# Designing a nanobody against a cytochrome c oxidase subunit

Target, a cytochrome c oxidase subunit: MSEETPLRTVGFDARFPNQNQTKHCWQSYVDYHKCINAKGEDFEPCKVFFKTYSALCPVDWVEKWDGQREAGKFAGDLN

Starting nanobody, numbered sequentially along the chain: EVQLVESGGGLVQPGGSLRLSCAASGFFFEAYYMSWVRQAPGKGLEWVSYIYGLRGTINYADSVKGRFTISRDNSKNTLYLQMNSLRAEDTASYYCARSIGGGRIFDVWGQGTLVTVSS

Predicted structure:
């Protein structure tokens, strides 16, 4: 509950999705942008990552990350 | 060859309605924030509304809330603005614009479509 660490327990917190889904959200977001940077926006296999992160990520996280990428301040490696 | 082409502008009386369309091509339409921005004669640009994401997150400027409705049809790559209860102050050129972050920097613009609200 309190001090049990989420890294060992996948502690459920309604403000944050399950730990695996949070990582899956982030990874899919990063993979989408890596994919289109390498293959172009029209490359259909990249679109699976878009659909995945659109389904898994809270919208406000995506809006924050999109804003960071737009400003050149995104922390993830997109190469 | 990214393009945005607006249509549907015209002359309308106060209290009337118009529906604007923006045909998009050359990009993965549903991955972008799509916005309407307007410019009244002799004035600066005023952001009107945006729509984003597969879940359809929408925002409006206070000046148009309750009167304008943004929507999009991803299968047709088309953005819409339904404008109801039009007022003289809505007279402006209306532009469709694309951005990658929450409507802050617009990298592609349409040519605009003129809406004139006058009796």
């Amino acid at each position: 509950m309190s001090e049990e660490t989420p890294l060992r327990t996948v502690g459920f917190d309604a403000r944050f999705p399950n730990q695996n889904q949070t990582k899956h959200c982030w990874q899919s977001y990063v993979d989408y942008h890596k994919c289109i940077n390498a293959k172009g926006e029209d490359f259909e296999p990249c679109k699976v990552f878009f659909k995945t992160y659109s389904a898994l990520c809270p919208v406000d996280w995506v809006e924050k990350w999109d804003g960071q990428r737009e400003a050149g301040k995104f922390a993830g490696d997109l190469n | 060859e990214v393009q945005l082409v607006e249509s549907g502008g015209g002359l309308v009386q106060p209290g009337g309605s118009l529906r604007l369309s923006c045909a998009a091509s050359g990009f993965f339409f549903e991955a972008y924030y799509m916005s309407w921005v307007r410019q009244a004669p002799g004035k600066g640009l005023e952001w009107v509304s945006y729509i984003y994401g597969l879940r359809g997150t929408i925002n409006y400027a206070d000046s148009v809330k309750g009167r304008f409705t943004i929507s999009r049809d991803n299968s047709k790559n088309t953005l819409y603005l339904q404008m109801n209860s039009l007022r003289a102050e809505d007279t402006a050129s209306y532009y469709c614009a694309r951005s990658i972050g929450g409507g802050r920097i617009f990298d592609v613009w349409g040519q605009g479509t003129l809406v004139t609200v006058s009796s």

All structures and outcomes here are computed predictions, and none has been confirmed by experiment.

## E30M/G103S

The binder's E30, in CDR1, rests against target F50, while G103, in CDR3, has no lasting contact. What happens with methionine at 30 and serine at 103?

Prediction: The pair is computed to be favorable and is carried forward. M30 still meets F50, and S103 hydrogen-bonds to target E70. A nonpolar neighbor for the aromatic ring and an added hydrogen bond could both help, but their effects cannot be separated.

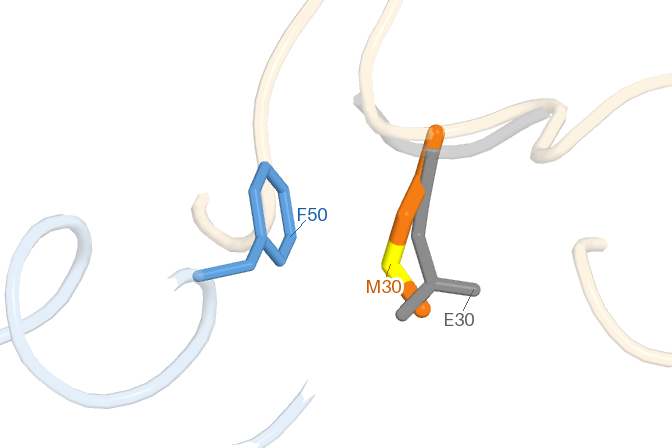
E30M beside target F50, with the old side chain in gray, the new one in orange and the target in blue. Each close-up shows one of several predicted models, with close polar atoms joined by dashes; the text follows the consensus of the predictions, so the two can differ.

## M30V

The binder's new M30 lies against target F50. How does a shorter, branched valine compare?

Prediction: Predicted affinity increases, and V30 is kept. Valine retains the F50 contact, perhaps with less flexibility to lose on binding. Elsewhere, the backbone of binder G101 gains a hydrogen bond to target E70, while binder R55 and T57 lose contacts with target C57 and V59, respectively.

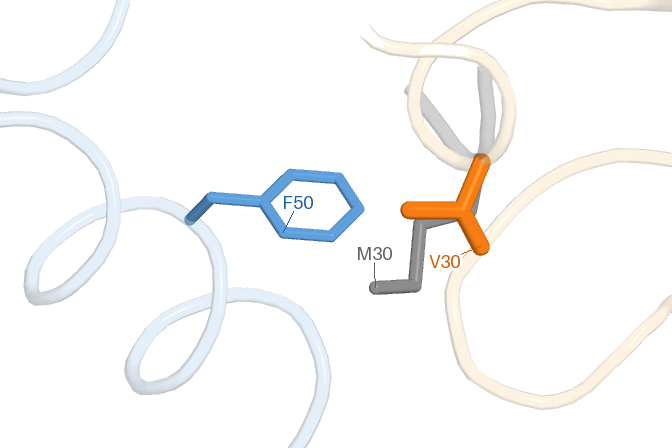
M30V next to target F50.

## F27N/F28E

In CDR1, F27 only grazes target E41, whereas F28 sits against target E41, K47 and F50 and bonds to E41 through its backbone. What if they become asparagine and glutamate?

Prediction: This variant is much less likely to bind, by the model, and is dropped. It cannot be placed reliably on the target. Trading the F28 ring for a negative charge near E41 is a plausible cause, though F27N may contribute.

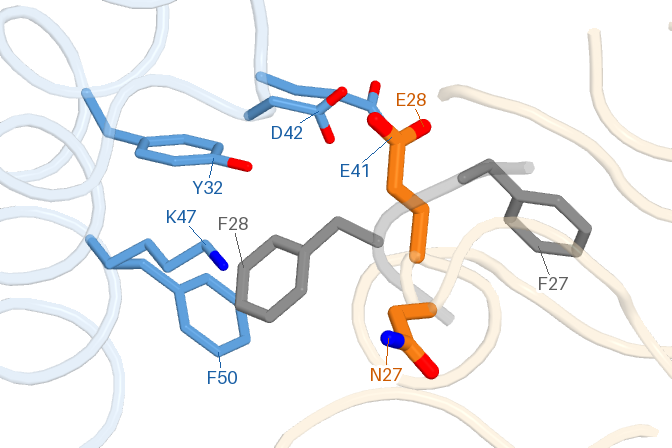
F27N/F28E laid onto the earlier design's pose, with target Y32, E41, D42, K47 and F50.

## I100T

I100, in CDR3, leans on target E70. What does a smaller, polar threonine do here?

Prediction: The substitution is computed to be unfavorable, so I100 stays. T100 hydrogen-bonds to E70, but binder Y52 loses its bond to target E63. The new bond may not repay that loss and the reduced nonpolar packing.

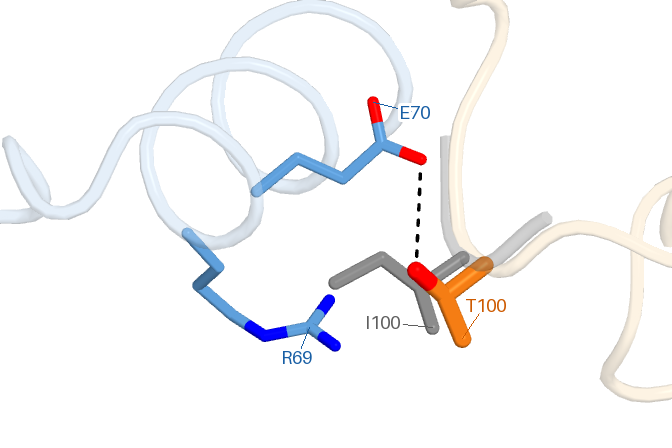
I100T with target R69 and E70.

## Y32T

The binder's Y32, in CDR1, lies against target E41 and hydrogen-bonds to it. How does threonine, with its hydroxyl on a shorter side chain, fare?

Prediction: Predicted affinity decreases, and tyrosine is retained. T32 makes no stable contact, probably for lack of reach, and binder F28 also loses its hold on E41. A new salt bridge from binder R98 to E41 apparently does not compensate.

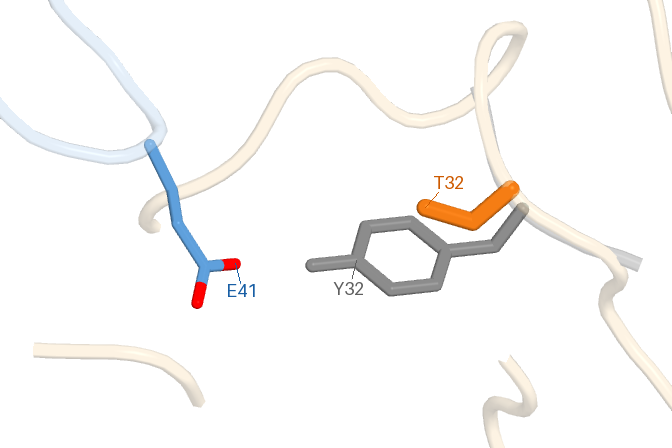
Binder substitution Y32T near target E41.

## G102S

G102, in CDR3, only brushes target E70. What is the effect of a serine there?

Prediction: Predicted affinity is essentially unchanged, and the best design so far keeps G102. Serine makes the same marginal contact, suggesting that its hydroxyl finds little to do.

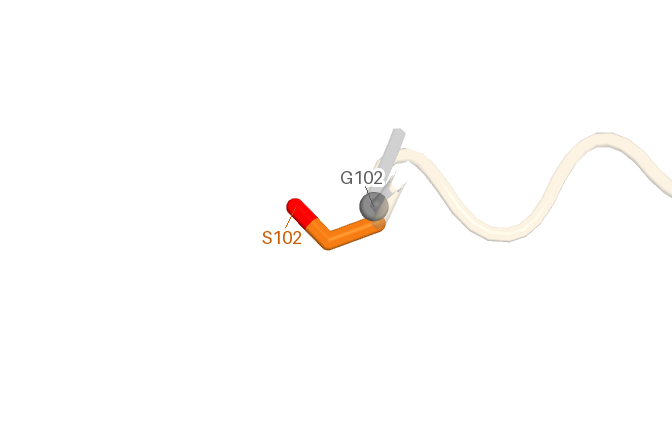
G102S, with no target residue close enough to be drawn.

## Y52E

Y52, in CDR2, rests against target E63 and hydrogen-bonds to it. What follows from a change to glutamate?

Prediction: The change is computed to be strongly unfavorable and is set aside. No dependable binding arrangement emerges. Glutamate removes both the ring and the hydrogen-bond donor, and its charge probably repels E63 and nearby target D66.

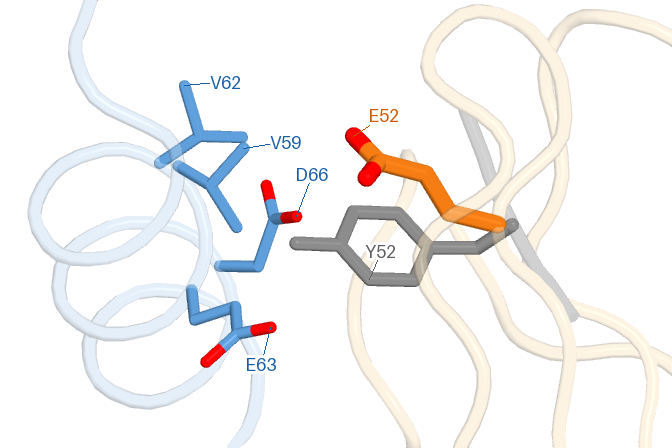
Y52E overlaid on the earlier design's pose, with target V59, V62, E63 and D66.

## F28T/Y52F

Binder F28 contacts target E41, K47 and F50, and binder Y52 bonds to target E63. What if the first becomes threonine and the second phenylalanine?

Prediction: Predicted affinity decreases sharply, and neither substitution is kept. The model cannot settle on a complex. Threonine offers much less packing surface at 28, and phenylalanine lacks the hydroxyl at 52, so either loss or both could be responsible.

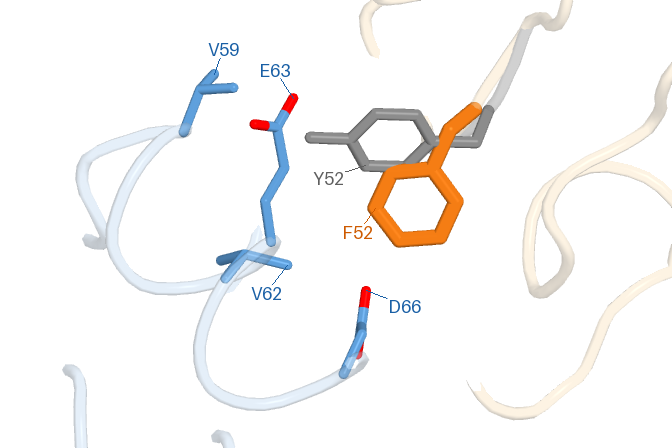
Y52F superimposed on the earlier design's pose, beside target V59, V62, E63 and D66.

## T57I

T57, in CDR2, makes only glancing contact with target V59 and E63. How does isoleucine compare?

Prediction: This variant is more likely to bind, by the model, and becomes the best design so far. I57 packs against V59. Isoleucine keeps threonine's branched shape but is longer and nonpolar, which likely suits the hydrophobic valine.

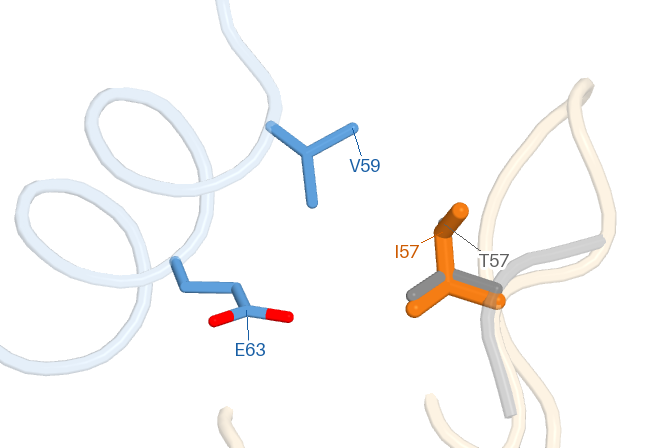
T57I with target V59 and E63.

## F27P/Y33F

In CDR1, F27 skims target E41, while Y33 sits against target D66 and hydrogen-bonds to it. What do proline at 27 and phenylalanine at 33 do together?

Prediction: The pair is computed to be highly unfavorable and is discarded. The binder's placement becomes uncertain. Phenylalanine cannot make the hydroxyl bond to D66, and proline may distort the loop next to binder F28, but neither effect is isolated.

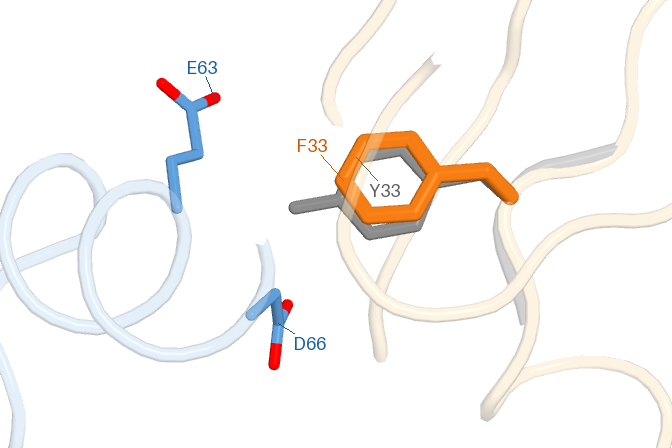
Y33F laid onto the earlier design's pose, with target E63 and D66.

## G101V

G101, in CDR3, hydrogen-bonds to target E70 through its backbone. What happens when it takes on a valine side chain?

Prediction: Binding is far less likely, by the model, so G101 remains. No trustworthy complex is predicted. The loop may need glycine's small size or backbone freedom to approach E70.

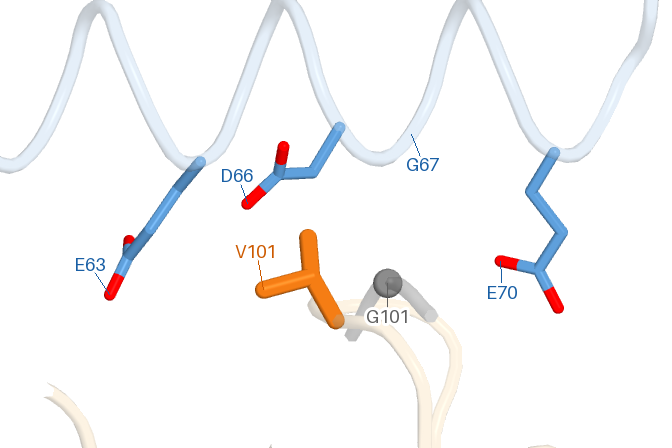
G101V with target E63, D66, G67 and E70.

## G56A/I105K

G56, in CDR2, has no persistent target contact, and I105, in CDR3, hardly reaches target E70. What comes of alanine at 56 and lysine at 105?

Prediction: Predicted affinity increases, and both substitutions are carried forward. K105 now lies against E70, while A56 still has no regular partner. A positive charge near this acidic surface plausibly helps, although alanine could also contribute by steadying CDR2.

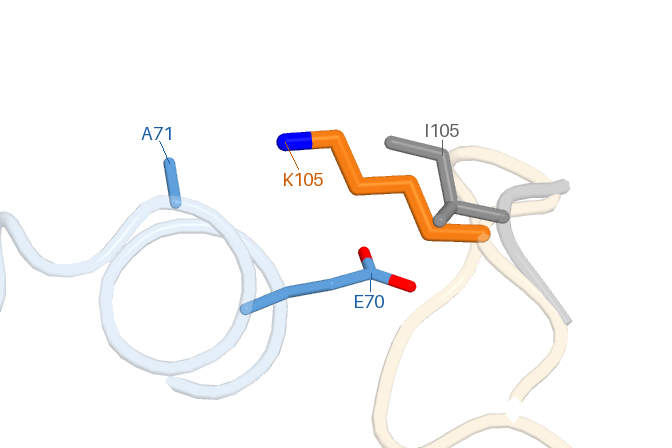
I105K beside target E70 and A71.

## R55M

R55, in CDR2, hydrogen-bonds to the backbone of target S54 and C57 in the best design so far. How does methionine, also long but uncharged, fare?

Prediction: Predicted affinity decreases greatly, and R55 is retained. The variant has no well-defined position on the target. Methionine's side chain cannot donate hydrogen bonds, which suggests that arginine's bonds to the target backbone act as an anchor.

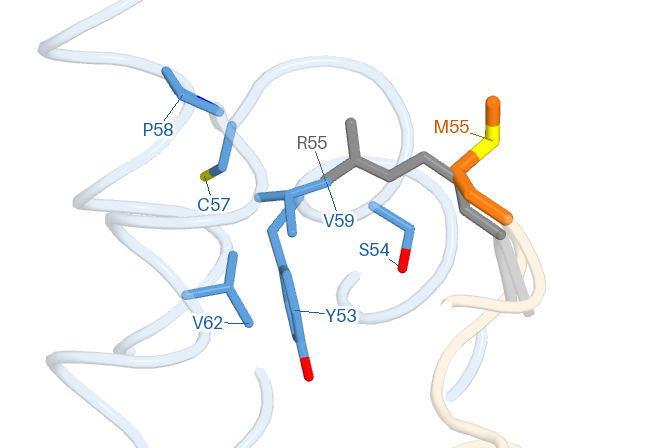
R55M among target Y53, S54, C57, P58, V59 and V62.

## G101R/G102D

Binder G101 bonds through its backbone to target E70, which binder G102 touches only lightly. What if they become arginine and aspartate?

Prediction: The combination is computed to be very unfavorable, and both glycines stay. The model finds no convincing way to seat the binder. Arginine might attract E70, but replacing both glycines probably restricts the loop, and aspartate adds negative charge near an acidic patch.

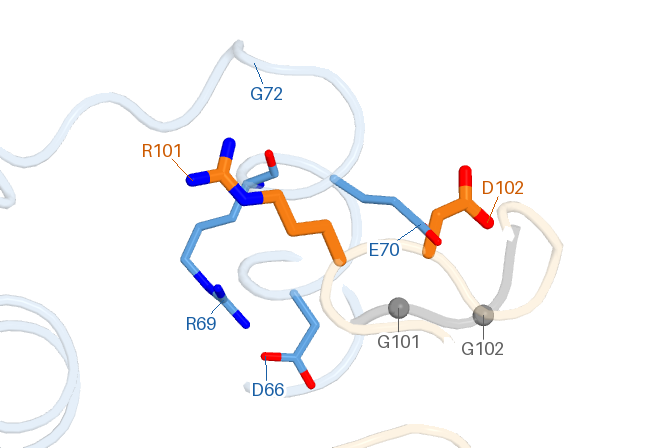
G101R/G102D overlaid on the earlier design's pose, with target D66, R69, E70 and G72.

## G101M

Binder G101 meets target E70 through a backbone hydrogen bond. What does a flexible, unbranched methionine do in its place?

Prediction: This variant is much less likely to bind, by the model, and is not kept. Its binding geometry is unresolved. Since methionine and valine are both costly, losing glycine seems to matter more than side-chain branching.

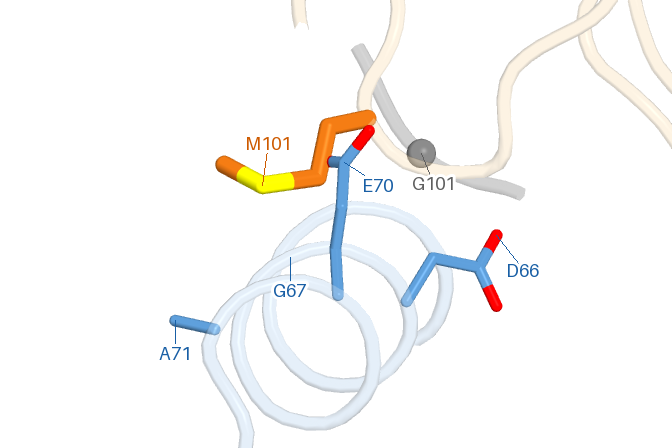
G101M superimposed on the earlier design's pose, with target D66, G67, E70 and A71.

## A31I

A31, in CDR1, sits against target F50. What is the effect of a larger hydrophobic residue, isoleucine?

Prediction: Predicted affinity decreases steeply, so A31 stays. I31 still touches F50, but binder F28 loses its packing with target Y32 and E41 and its backbone bond to E41. The extra bulk probably pushes CDR1 out of position.

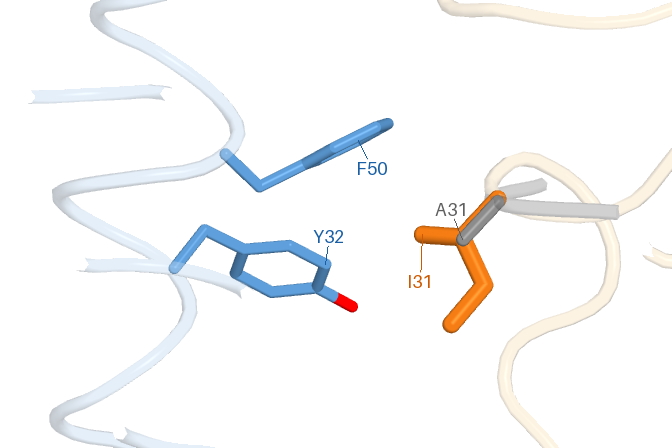
A31I next to target Y32 and F50.

## F28Q/I100W

Binder F28 nestles among target Y32, E41, K47 and F50, and binder I100 rests on target E70. What happens with glutamine at 28 and tryptophan at 100?

Prediction: The pair is computed to be strongly unfavorable and is dropped. No reliable complex forms in the model. Glutamine gives up aromatic packing, and tryptophan may crowd CDR3, but the share of each is unknown.

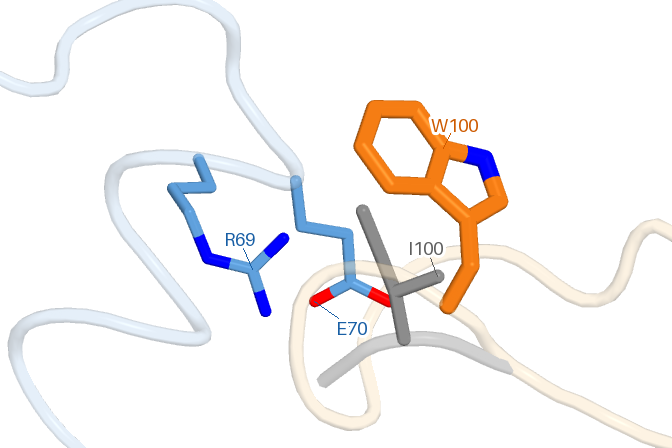
I100W laid onto the earlier design's pose, with target R69 and E70.

## G101H

Binder G101 has its backbone bond to target E70. How does histidine, whose ring can form hydrogen bonds of its own, compare?

Prediction: Binding is far less likely, by the model, and glycine is kept. H101 bonds to the backbone of target E63 and touches target E63, D66 and G67, while binder K105 gains a salt bridge to E70. However, binder positions 101 and 103 each lose a hydrogen bond to E70. The side chain appears to win its contacts by disturbing the loop's fit.

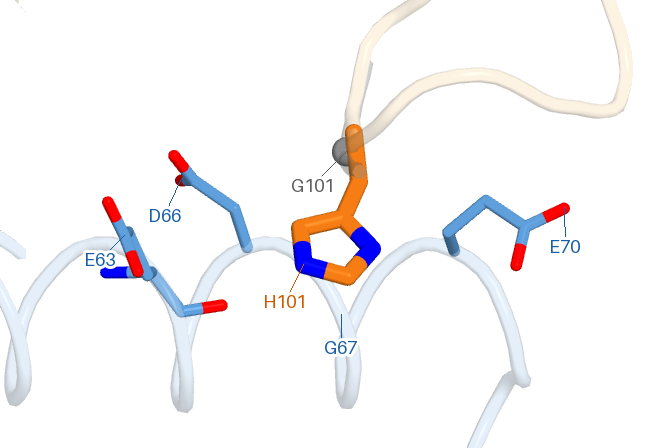
G101H with target E63, D66, G67 and E70.

## Y32F

The binder's Y32 both packs against target E41 and hydrogen-bonds to it. What if phenylalanine replaces it, removing only the hydroxyl?

Prediction: Predicted affinity decreases sharply, and tyrosine stays. F32 touches E41 without the hydrogen bond, and binder F28 loses its contacts with target Y32 and E41, although binder R98 gains a salt bridge to E41. As with Y32T, this suggests that the tyrosine hydroxyl holds CDR1 in place. The contacts do not explain why phenylalanine costs more than threonine.

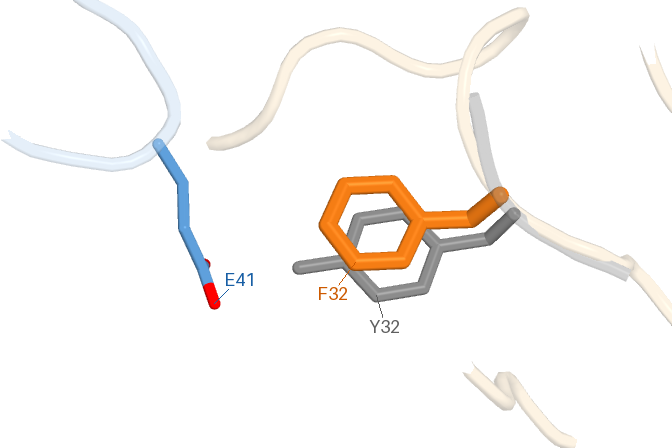
Binder substitution Y32F beside target E41.

## The overall best: E30V/G56A/T57I/G103S/I105K

This design is computed to be far more favorable than the starting nanobody, with moderate confidence in its predicted interface.

Final sequence: EVQLVESGGGLVQPGGSLRLSCAASGFFFVAYYMSWVRQAPGKGLEWVSYIYGLRAIINYADSVKGRFTISRDNSKNTLYLQMNSLRAEDTASYYCARSIGGSRKFDVWGQGTLVTVSS

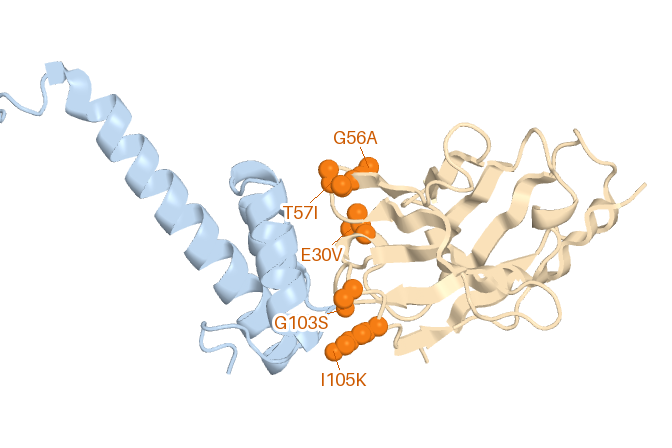
The whole final complex, with the target in pale blue, the binder in pale orange and side chains that differ from the start as orange spheres.

## What this target wants from a binder

Around target F50 and E41, the predictions favor a CDR1 with compact nonpolar residues at 30 and 31 (valine and alanine), an aromatic F28, and a tyrosine at 32 whose hydroxyl reaches E41. The case for F28 is indirect, resting on its contacts and on paired substitutions.

In the middle of the site, they favor hydrogen-bond donors: binder R55 for the backbone of target S54 and C57, binder Y52 for target E63, and probably binder Y33 for target D66. A hydrophobic residue at binder position 57 suits target V59.

Around target E70, they favor a CDR3 with isoleucine at 100 and glycine at 101. A small polar S103 and a positive K105 also appear to fit, though each arrived with another substitution.

The predictions argue against extra bulk at binder position 31, any of the tested side chains at 101, an acidic residue at 52, and loss of the hydrogen bonds from 32 and 55. They favor new contacts that leave these existing anchors in place.